# Reviewing a minibinder against 1-acyl-sn-glycerol-3-phosphate acyltransferase

The binder covers a largely hydrophobic surface of 1-acyl-sn-glycerol-3-phosphate acyltransferase from Eubacteriales, formed by helices and adjoining loops, with basic side chains at one edge. All structures and effects described here are computational predictions, not measurements.

Target sequence: MGFYSFAKNICSSILRIKGYKVQGLENVPSEGPLIVACNHLSLWDPVIVGCALPRPIIYMAKSELFDIPFVGIIIKALHAFPVRRGQSDLAAIKKALTVLKNNAVLGIFPEGTRSETGELQEAMTGVVLIAEKSRAPVLPVKIYGSRGLLKQKRGAMGVVIGKPIYIDKITLPPDISDRRSWIAKKIMKAVDEI

Starting binder, a helical protein of 90 residues: MIIALYRRMRRQGFSKLEAVLRSLGMLHLLYLMAAEDDDDPEDVAAFHAFISESGEELFDEALSEDDIGEETAREVREARRIWREQMRSQ

Here is the predicted structure of the unmutated complex.
């Protein structure tokens, strides 16, 4: 058993004891490239989504985490790869596209809880770029109750999985000049409303 | 407990050093996740103490094993030094 599966089994057992709820598992494509886009409320969120989905997730993580002794070791073992904040990170984009070319699941958890913050909008535009180049569907995922997980009441948290968004099939309104920005807002809205 | 996690990794074929290093990573990551979510400084401090002590228990367990080799023991002691510095800076 690989380390990802080992860690997932342990974390899943803990989350089941907490009574976490998972809705929309039928919406997860069983195979092929997939981008998971999730509203990020807490550092627990990637763990919770990784346990809920039946397919292993490869995570994009801040490059700073990889420099922390022992933490870098564990997140590499959990198939995370570094991404730098700010300007375009061509190495991170190339790695993300390679993950999807291998028919794997890429997890993107943008910082921020507000759909209209410039940082969240910029992160989602990056999701659209990767989805366009890979032709991978975007799976909107919403987490609730993950803040303060160790103190949460049984049954107070969960995951809602929306229907996949196939961005190559989206028809833009005729007056829209910035396709990626408009699609990014659509994905953010889908995460928020499910 | 962290020792049970270490022993489970060992049963699955991870080397002593790898099992120690991954266990320390899980402890530190757990601390970071829980500390970010908790607004009560007394609770965060208690959790920090628990995490720090769990690491020390792990070092004691690994270094006390009869079959630990000299090179592995040296590496585990170096990890202990780094761990103590990391926990002190947190």
């Amino acid at each position: 058993m690989g380390f990802y599966s080992f860690a997932k089994n342990i974390c899943s057992s803990i989350l089941r004891i907490k009574g976490y709820k998972v809705q929309g598992l039928e919406n997860v494509p069983s195979e092929g490239p997939l981008i998971v886009a999730c509203n990020h409320l807490s550092l627990w969120d990637p763990v919770i989504v990784g346990c809920a989905l039946p397919r292993p997730i490869i995570y994009m993580a801040k490059s700073e985490l990889f420099d922390i002794p022992f933490v870098g070791i564990i997140i590499k073992a959990l198939h995370a790869f570094p991404v730098r904040r700010g300007q375009s990170d061509l190495a991170a984009i190339k790695k993300a596209l390679t993950v999807l070319k291998n028919n794997a699941v890429l997890g993107i958890f943008p910082e921020g809880t507000r759909s209209e913050t410039g940082e969240l909008q910029e992160a989602m535009t990056g999701v659209v770029l990767i989805a366009e180049k890979s032709r991978a569907p975007v799976l909107p995922v919403k987490i609730y109750g993950s803040r303060g997980l160790l103190k949460q009441k049984r049954g107070a948290m969960g995951v809602v999985i929306g229907k996949p968004i196939y961005i190559d099939k989206i028809t833009l309104p005729p007056d829209i000049s910035d396709r990626r920005s408009w699609i990014a807002k659509k994905i953010m809205k889908a995460v928020d409303e499910i | 407990m962290i020792i049970a996690l270490y022993r489970r990794m060992r049963r699955q074929g991870f080397s002593k050093l790898e099992a120690v290093l991954r266990s320390l990573g899980m402890l530190h990551l757990l601390y970071l996740m829980a500390a970010e979510d908790d607004d009560d400084p007394e609770d965060v401090a208690a959790f920090h103490a628990f995490i720090s002590e769990s690491g020390e228990e792990l070092f004691d367990e690994a270094l006390s094993e009869d079959d630990i080799g000299e090179e592995t023991a040296r590496e585990v002691r170096e990890a202990r030094r780094i761990w103590r510095e990391q926990m002190r800076s947190q």

Each variant substitutes residues in the running best, initially the starting binder, and is compared with it.

## Leu29 to Ala

Leu29 to Ala is predicted to weaken binding sharply, leaving no reliable pose. This helix 2 leucine only grazes target Val71, Ile74 and Ile75, so its contacts do little to explain the loss.

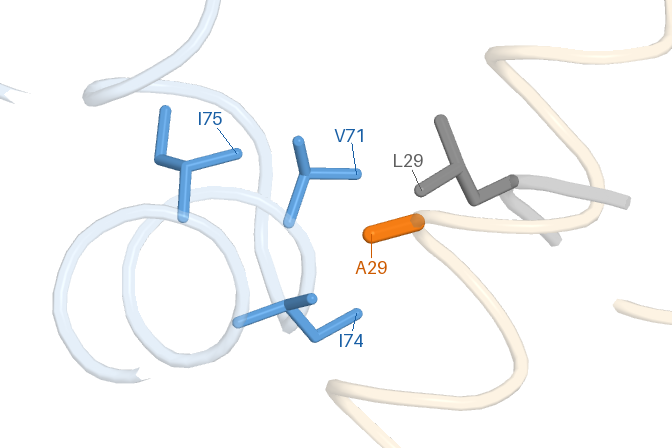
Leu29 to Ala near target Val71, Ile74 and Ile75, with the old side chain gray, the new one orange and target residues blue. Only one of the repeated predictions is pictured each time, with dashes for its possible hydrogen bonds; the text follows the consensus of the predictions, so the two can differ.

## Met26 to Tyr and Leu30 to Met

Together, Met26 to Tyr and Leu30 to Met greatly weaken predicted binding. The original helix 2 residues rest against target Ile74 and Trp44, respectively. The variant has no dependable placement, and either substitution could be responsible.

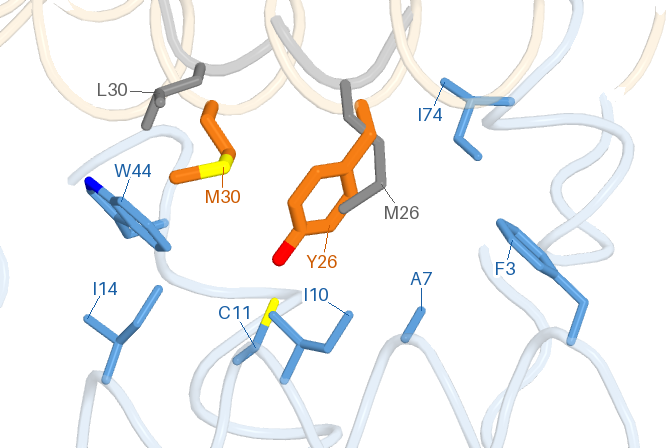
Met26 to Tyr and Leu30 to Met, with target residues including Phe3, Trp44 and Ile74.

## Met33 to Tyr

Met33 to Tyr is predicted to weaken binding. From helix 2, methionine reaches target Leu43 and Trp44, whereas tyrosine keeps only Trp44. Binder Asp37 also loses its packing against target Arg147, suggesting that the rigid ring fits less well than a flexible chain.

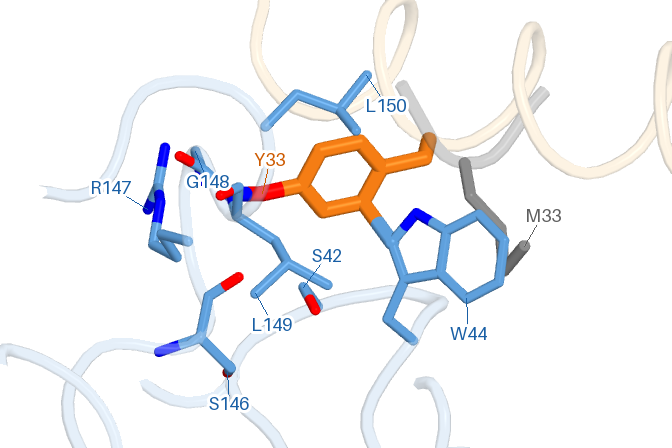
Met33 to Tyr near target Ser42, Trp44 and Ser146 through Leu150.

## Met26 to Arg and Ala34 to Leu

With Met26 to Arg and Ala34 to Leu, predicted binding is far weaker and the pose uncertain. One puts charge where methionine meets target Ile74; the other enlarges a helix 2 alanine that brushes target Trp44 and Leu150. Either might disrupt the fit.

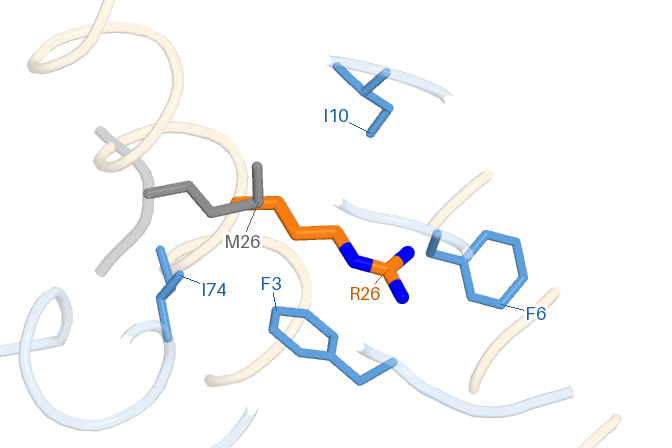
Met26 to Arg near target Phe3, Phe6, Ile10 and Ile74.

## Leu21 to Phe and Gly25 to Arg

Combining Leu21 to Phe with Gly25 to Arg is predicted to weaken binding severely, with no trustworthy pose. In helix 2, Leu21 lies against target Phe70 and Ile73, while Gly25 skims Phe70, Val71 and Ile74. The added bulk or charge may be hard to accommodate.

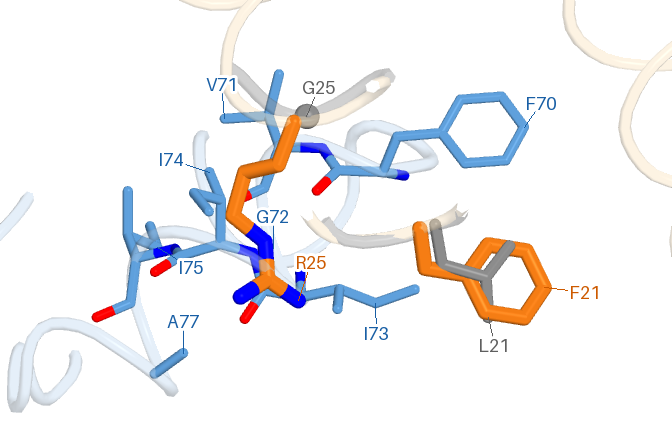
Leu21 to Phe and Gly25 to Arg, overlaid on the earlier pose, near target Phe70 through Ile75 and Ala77.

## Leu30 to Trp and Asp43 to His

Leu30 to Trp with Asp43 to His leaves predicted binding about the same. Tryptophan preserves the contact with target Trp44. In helix 3, histidine gives up the salt bridge to target Lys151, and binder Phe47 loses contact with target Leu150. Both substitutions may be tolerated, or they may offset each other; neither is kept.

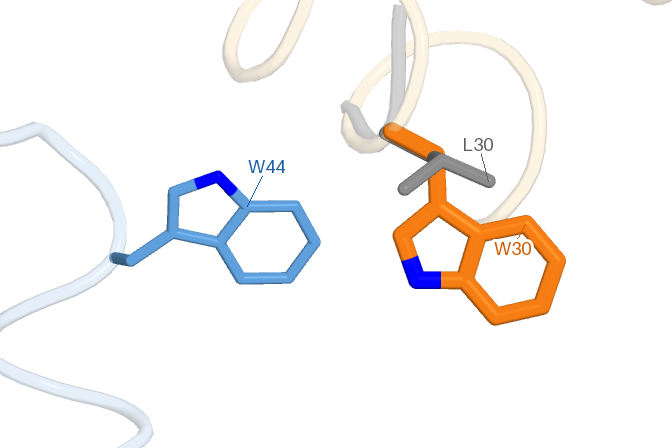
Leu30 to Trp beside target Trp44.

## Ala34 to Asn and Asp38 to Pro

Predicted binding weakens greatly with Ala34 to Asn and Asp38 to Pro, and no clear pose emerges. Asparagine brings a larger, polar group toward target Trp44 and Leu150. Proline removes a salt bridge to target Lys151 and constrains the loop after helix 2. Their effects cannot be separated.

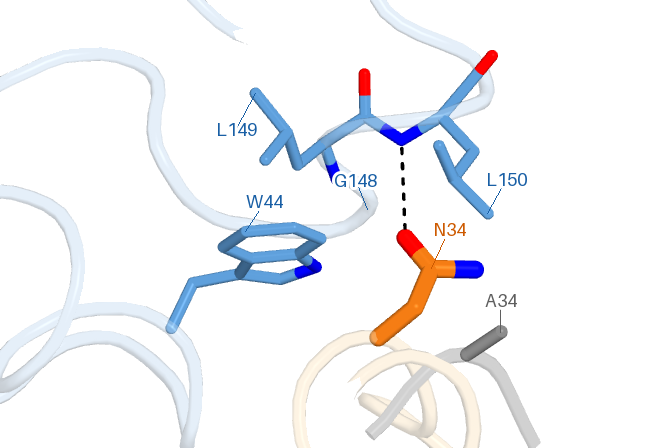
Ala34 to Asn near target Trp44, Gly148, Leu149 and Leu150.

## Gly25 to Ser

Gly25 to Ser is predicted to weaken binding drastically, and the binder cannot be placed reliably. Since serine is small, this suggests that helix 2 passes too close to target Phe70, Val71 and Ile74 to allow a side chain here.

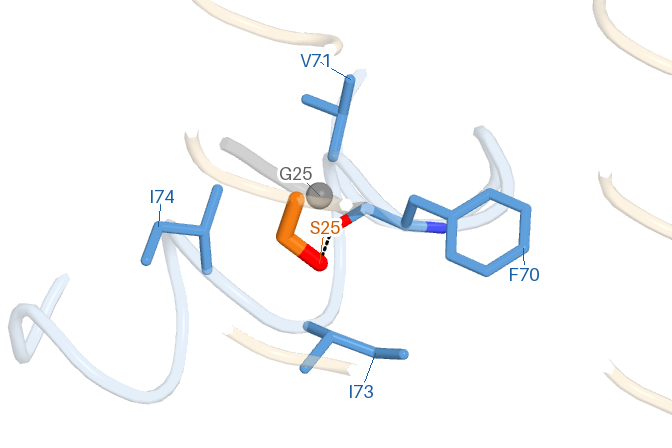
Gly25 to Ser near target Phe70, Val71, Ile73 and Ile74.

## Phe47 to Ser

Phe47 to Ser makes predicted binding much weaker, with no credible pose. This helix 3 ring touches target Leu150, but the Trp30/His43 variant loses that contact without evident cost. The ring may therefore matter more for supporting the binder's own fold.

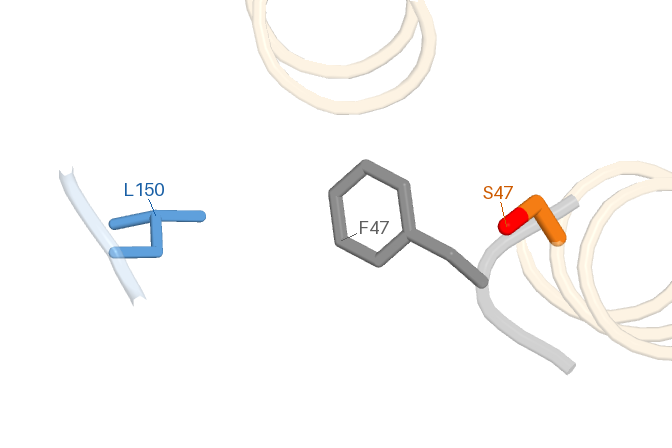
Phe47 to Ser beside target Leu150.

## Phe14 to Tyr and Asp37 to Tyr

Paired, Phe14 to Tyr and Asp37 to Tyr are predicted to weaken binding greatly, leaving the pose unresolved. Phe14, in a loop, contacts target Phe3. Asp37, in helix 2, forms a salt bridge with target Arg147 and hydrogen bonds to Trp44 and the Gly148 backbone. Losing that network is a plausible cause, though not an isolated one.

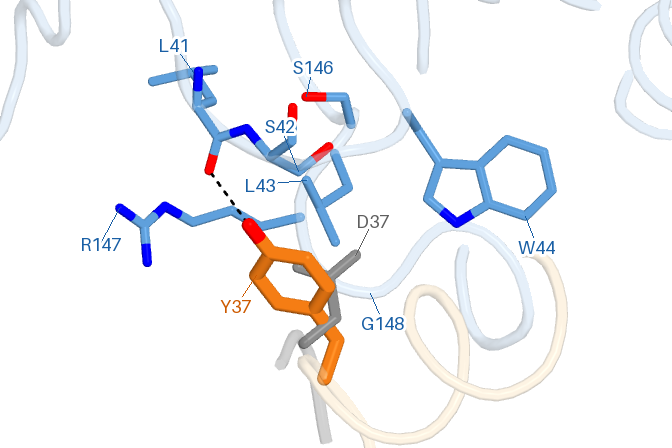
Asp37 to Tyr near target Leu41 through Trp44 and Ser146 through Gly148.

## Ala34 to Val and Glu36 to Phe

Ala34 to Val plus Glu36 to Phe yields far weaker predicted binding and no settled pose. Glu36, in helix 2, lies against target Leu43. Phenylalanine might seem suited to that neighbor, but it arrives with a branched valine that could crowd target Trp44 and Leu150.

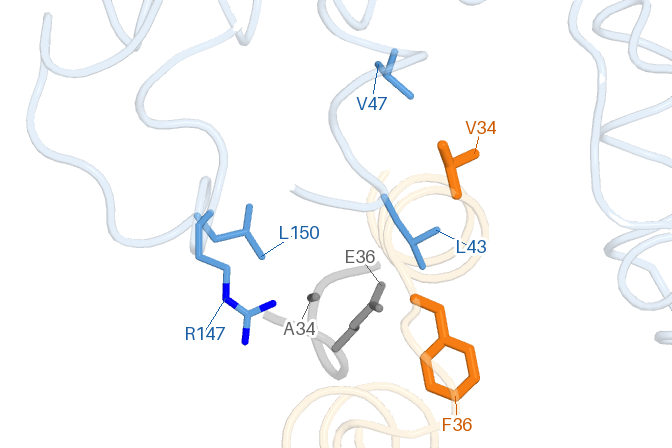
Ala34 to Val and Glu36 to Phe, overlaid on the earlier pose, near target Leu43, Val47, Arg147 and Leu150.

## Ile82 to Thr

Ile82 to Thr is predicted to strengthen binding and becomes the running best. Both side chains contact target Pro69 and Phe70 from helix 4. Elsewhere, binder Met26 gains target Phe3 and Leu29 settles against target Val71, while Phe47 leaves target Leu150. The smaller threonine may let the binder seat differently.

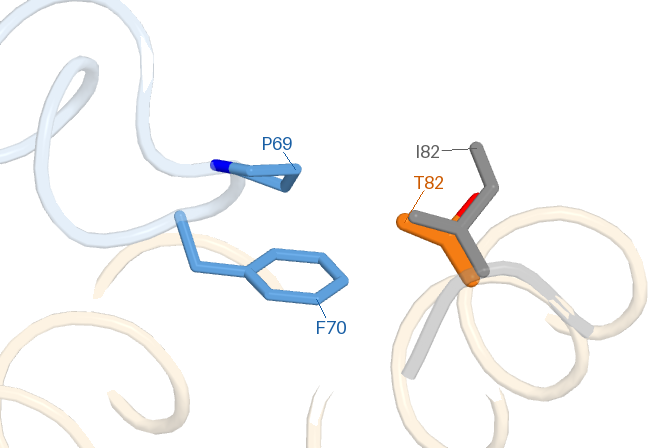
Ile82 to Thr beside target Pro69 and Phe70.

## Arg8 to Asn

Changing Arg8 to Asn weakens predicted binding. From helix 1, arginine spans target Phe6 and Ile10; asparagine reaches only Phe6. Binder Met9 and Gln12 lose target Phe6 and Met26 loses target Phe3, although Arg22 gains target Ala77. Arginine's long aliphatic stem probably helps cover this hydrophobic helix.

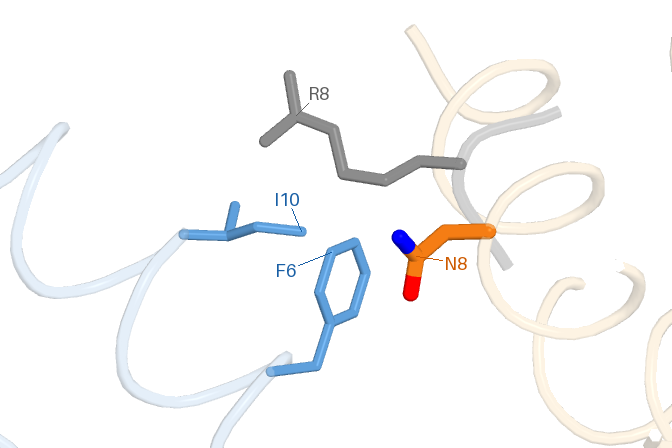
Arg8 to Asn beside target Phe6 and Ile10.

## Asp38 to Glu

Asp38 to Glu has little effect on predicted binding and is not retained. The longer acid still forms the salt bridge to target Lys151, while binder Leu29 loses its packing against target Val71.

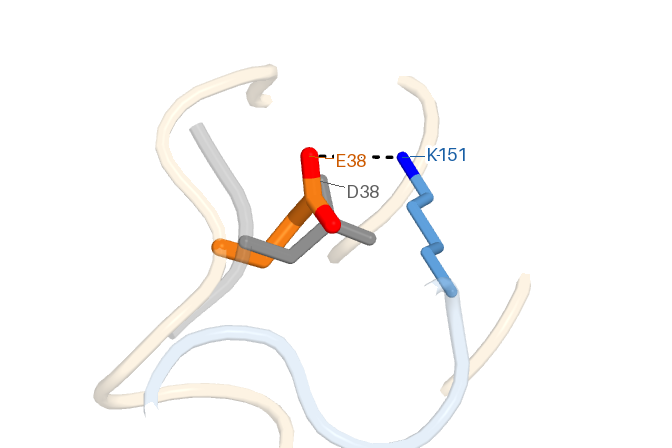
Asp38 to Glu beside target Lys151.

## Asp43 to Glu

After Asp43 to Glu, predicted binding is essentially unchanged, and the running best stands. The salt bridge to target Lys151 survives, perhaps because lysine is flexible. Binder Met26 and Leu29 slip from target Phe3 and Val71, respectively, without clear cost.

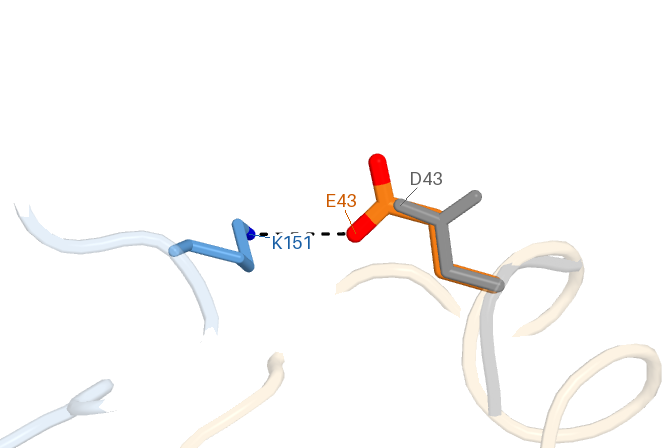
Asp43 to Glu beside target Lys151.

## Arg22 to Tyr and Leu29 to Ala

Arg22 to Tyr with Leu29 to Ala is predicted to strengthen binding greatly, and both join Thr82 in the running best. In helix 2, tyrosine keeps arginine's contacts with target Phe3 and Ile74 and adds Ile73 and Ala77. Alanine only brushes target Val71 and Ile74.

Binder His28 gains a hydrogen bond to the target Pro69 backbone, Leu5 reaches target Ile10 and Phe14 reaches target Phe6, while Met26 leaves target Ile74. An aromatic ring plausibly suits this nonpolar patch, but Tyr22 is never tested alone. Ala29 alone greatly weakens predicted binding in the starting design, so its effect appears to depend on context.

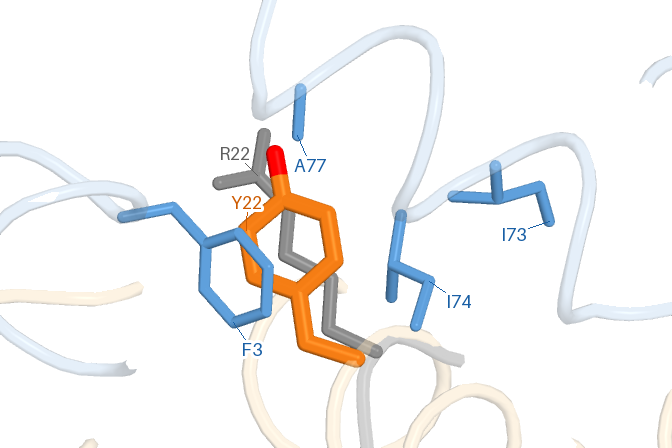
Arg22 to Tyr among target Phe3, Ile73, Ile74 and Ala77.

## Gly25 to Trp

Gly25 to Trp is predicted to weaken binding severely, leaving no convincing pose, and is discarded. Tryptophan could suit target Phe70, Val71 and Ile74 chemically but, like serine and arginine, probably lacks room.

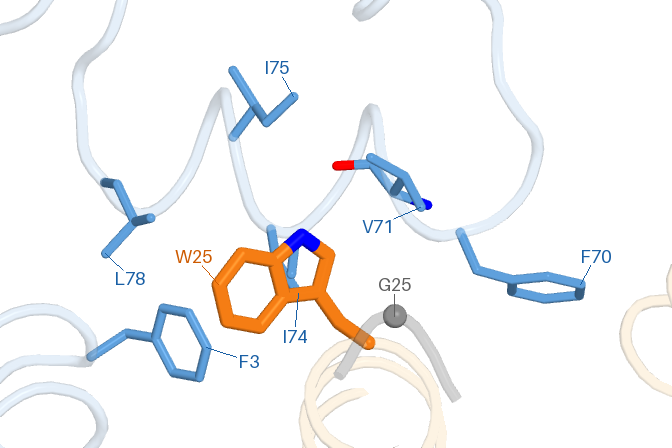
Gly25 to Trp, overlaid on the earlier pose, near target Phe3, Phe70, Val71, Ile74, Ile75 and Leu78.

## What the predictions favor

The overall best design carries Tyr22, Ala29 and Thr82. It has a confidently modelled interface and is predicted to bind far more strongly than the starting binder.

Final sequence: MIIALYRRMRRQGFSKLEAVLYSLGMLHALYLMAAEDDDDPEDVAAFHAFISESGEELFDEALSEDDIGEETAREVREARRTWREQMRSQ

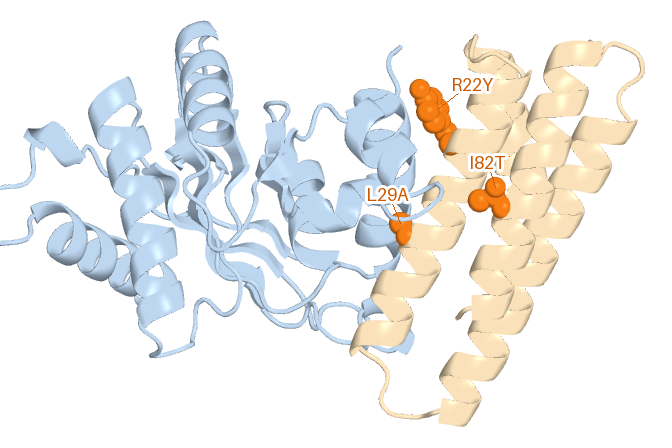
The final complex, with the target pale blue, the binder pale orange and the substituted side chains as orange spheres.

The predictions favor broad nonpolar coverage centered on binder helix 2. Tyr22, accompanied by Ala29, covers target Phe3, Ile73, Ile74 and Ala77. Binder Leu21, Leu24, Trp83 and the compact Thr82 surround target Phe70, while Leu5, the long Arg8 and Phe14 cover the target's first helix. Against target Trp44, the models favor flexible Met33 and appear to accept leucine or tryptophan at binder position 30.

At the basic edge, binder Asp37 links target Trp44, Arg147 and Gly148 and is worth preserving. Either acid at binder position 38 or 43 pairs with target Lys151.

The clearest things to avoid in the binder are a side chain at position 25, serine in place of Phe47, and shortening Arg8 to asparagine. Replacing Met26 or enlarging Ala34 also looks risky, although that evidence comes only from paired substitutions.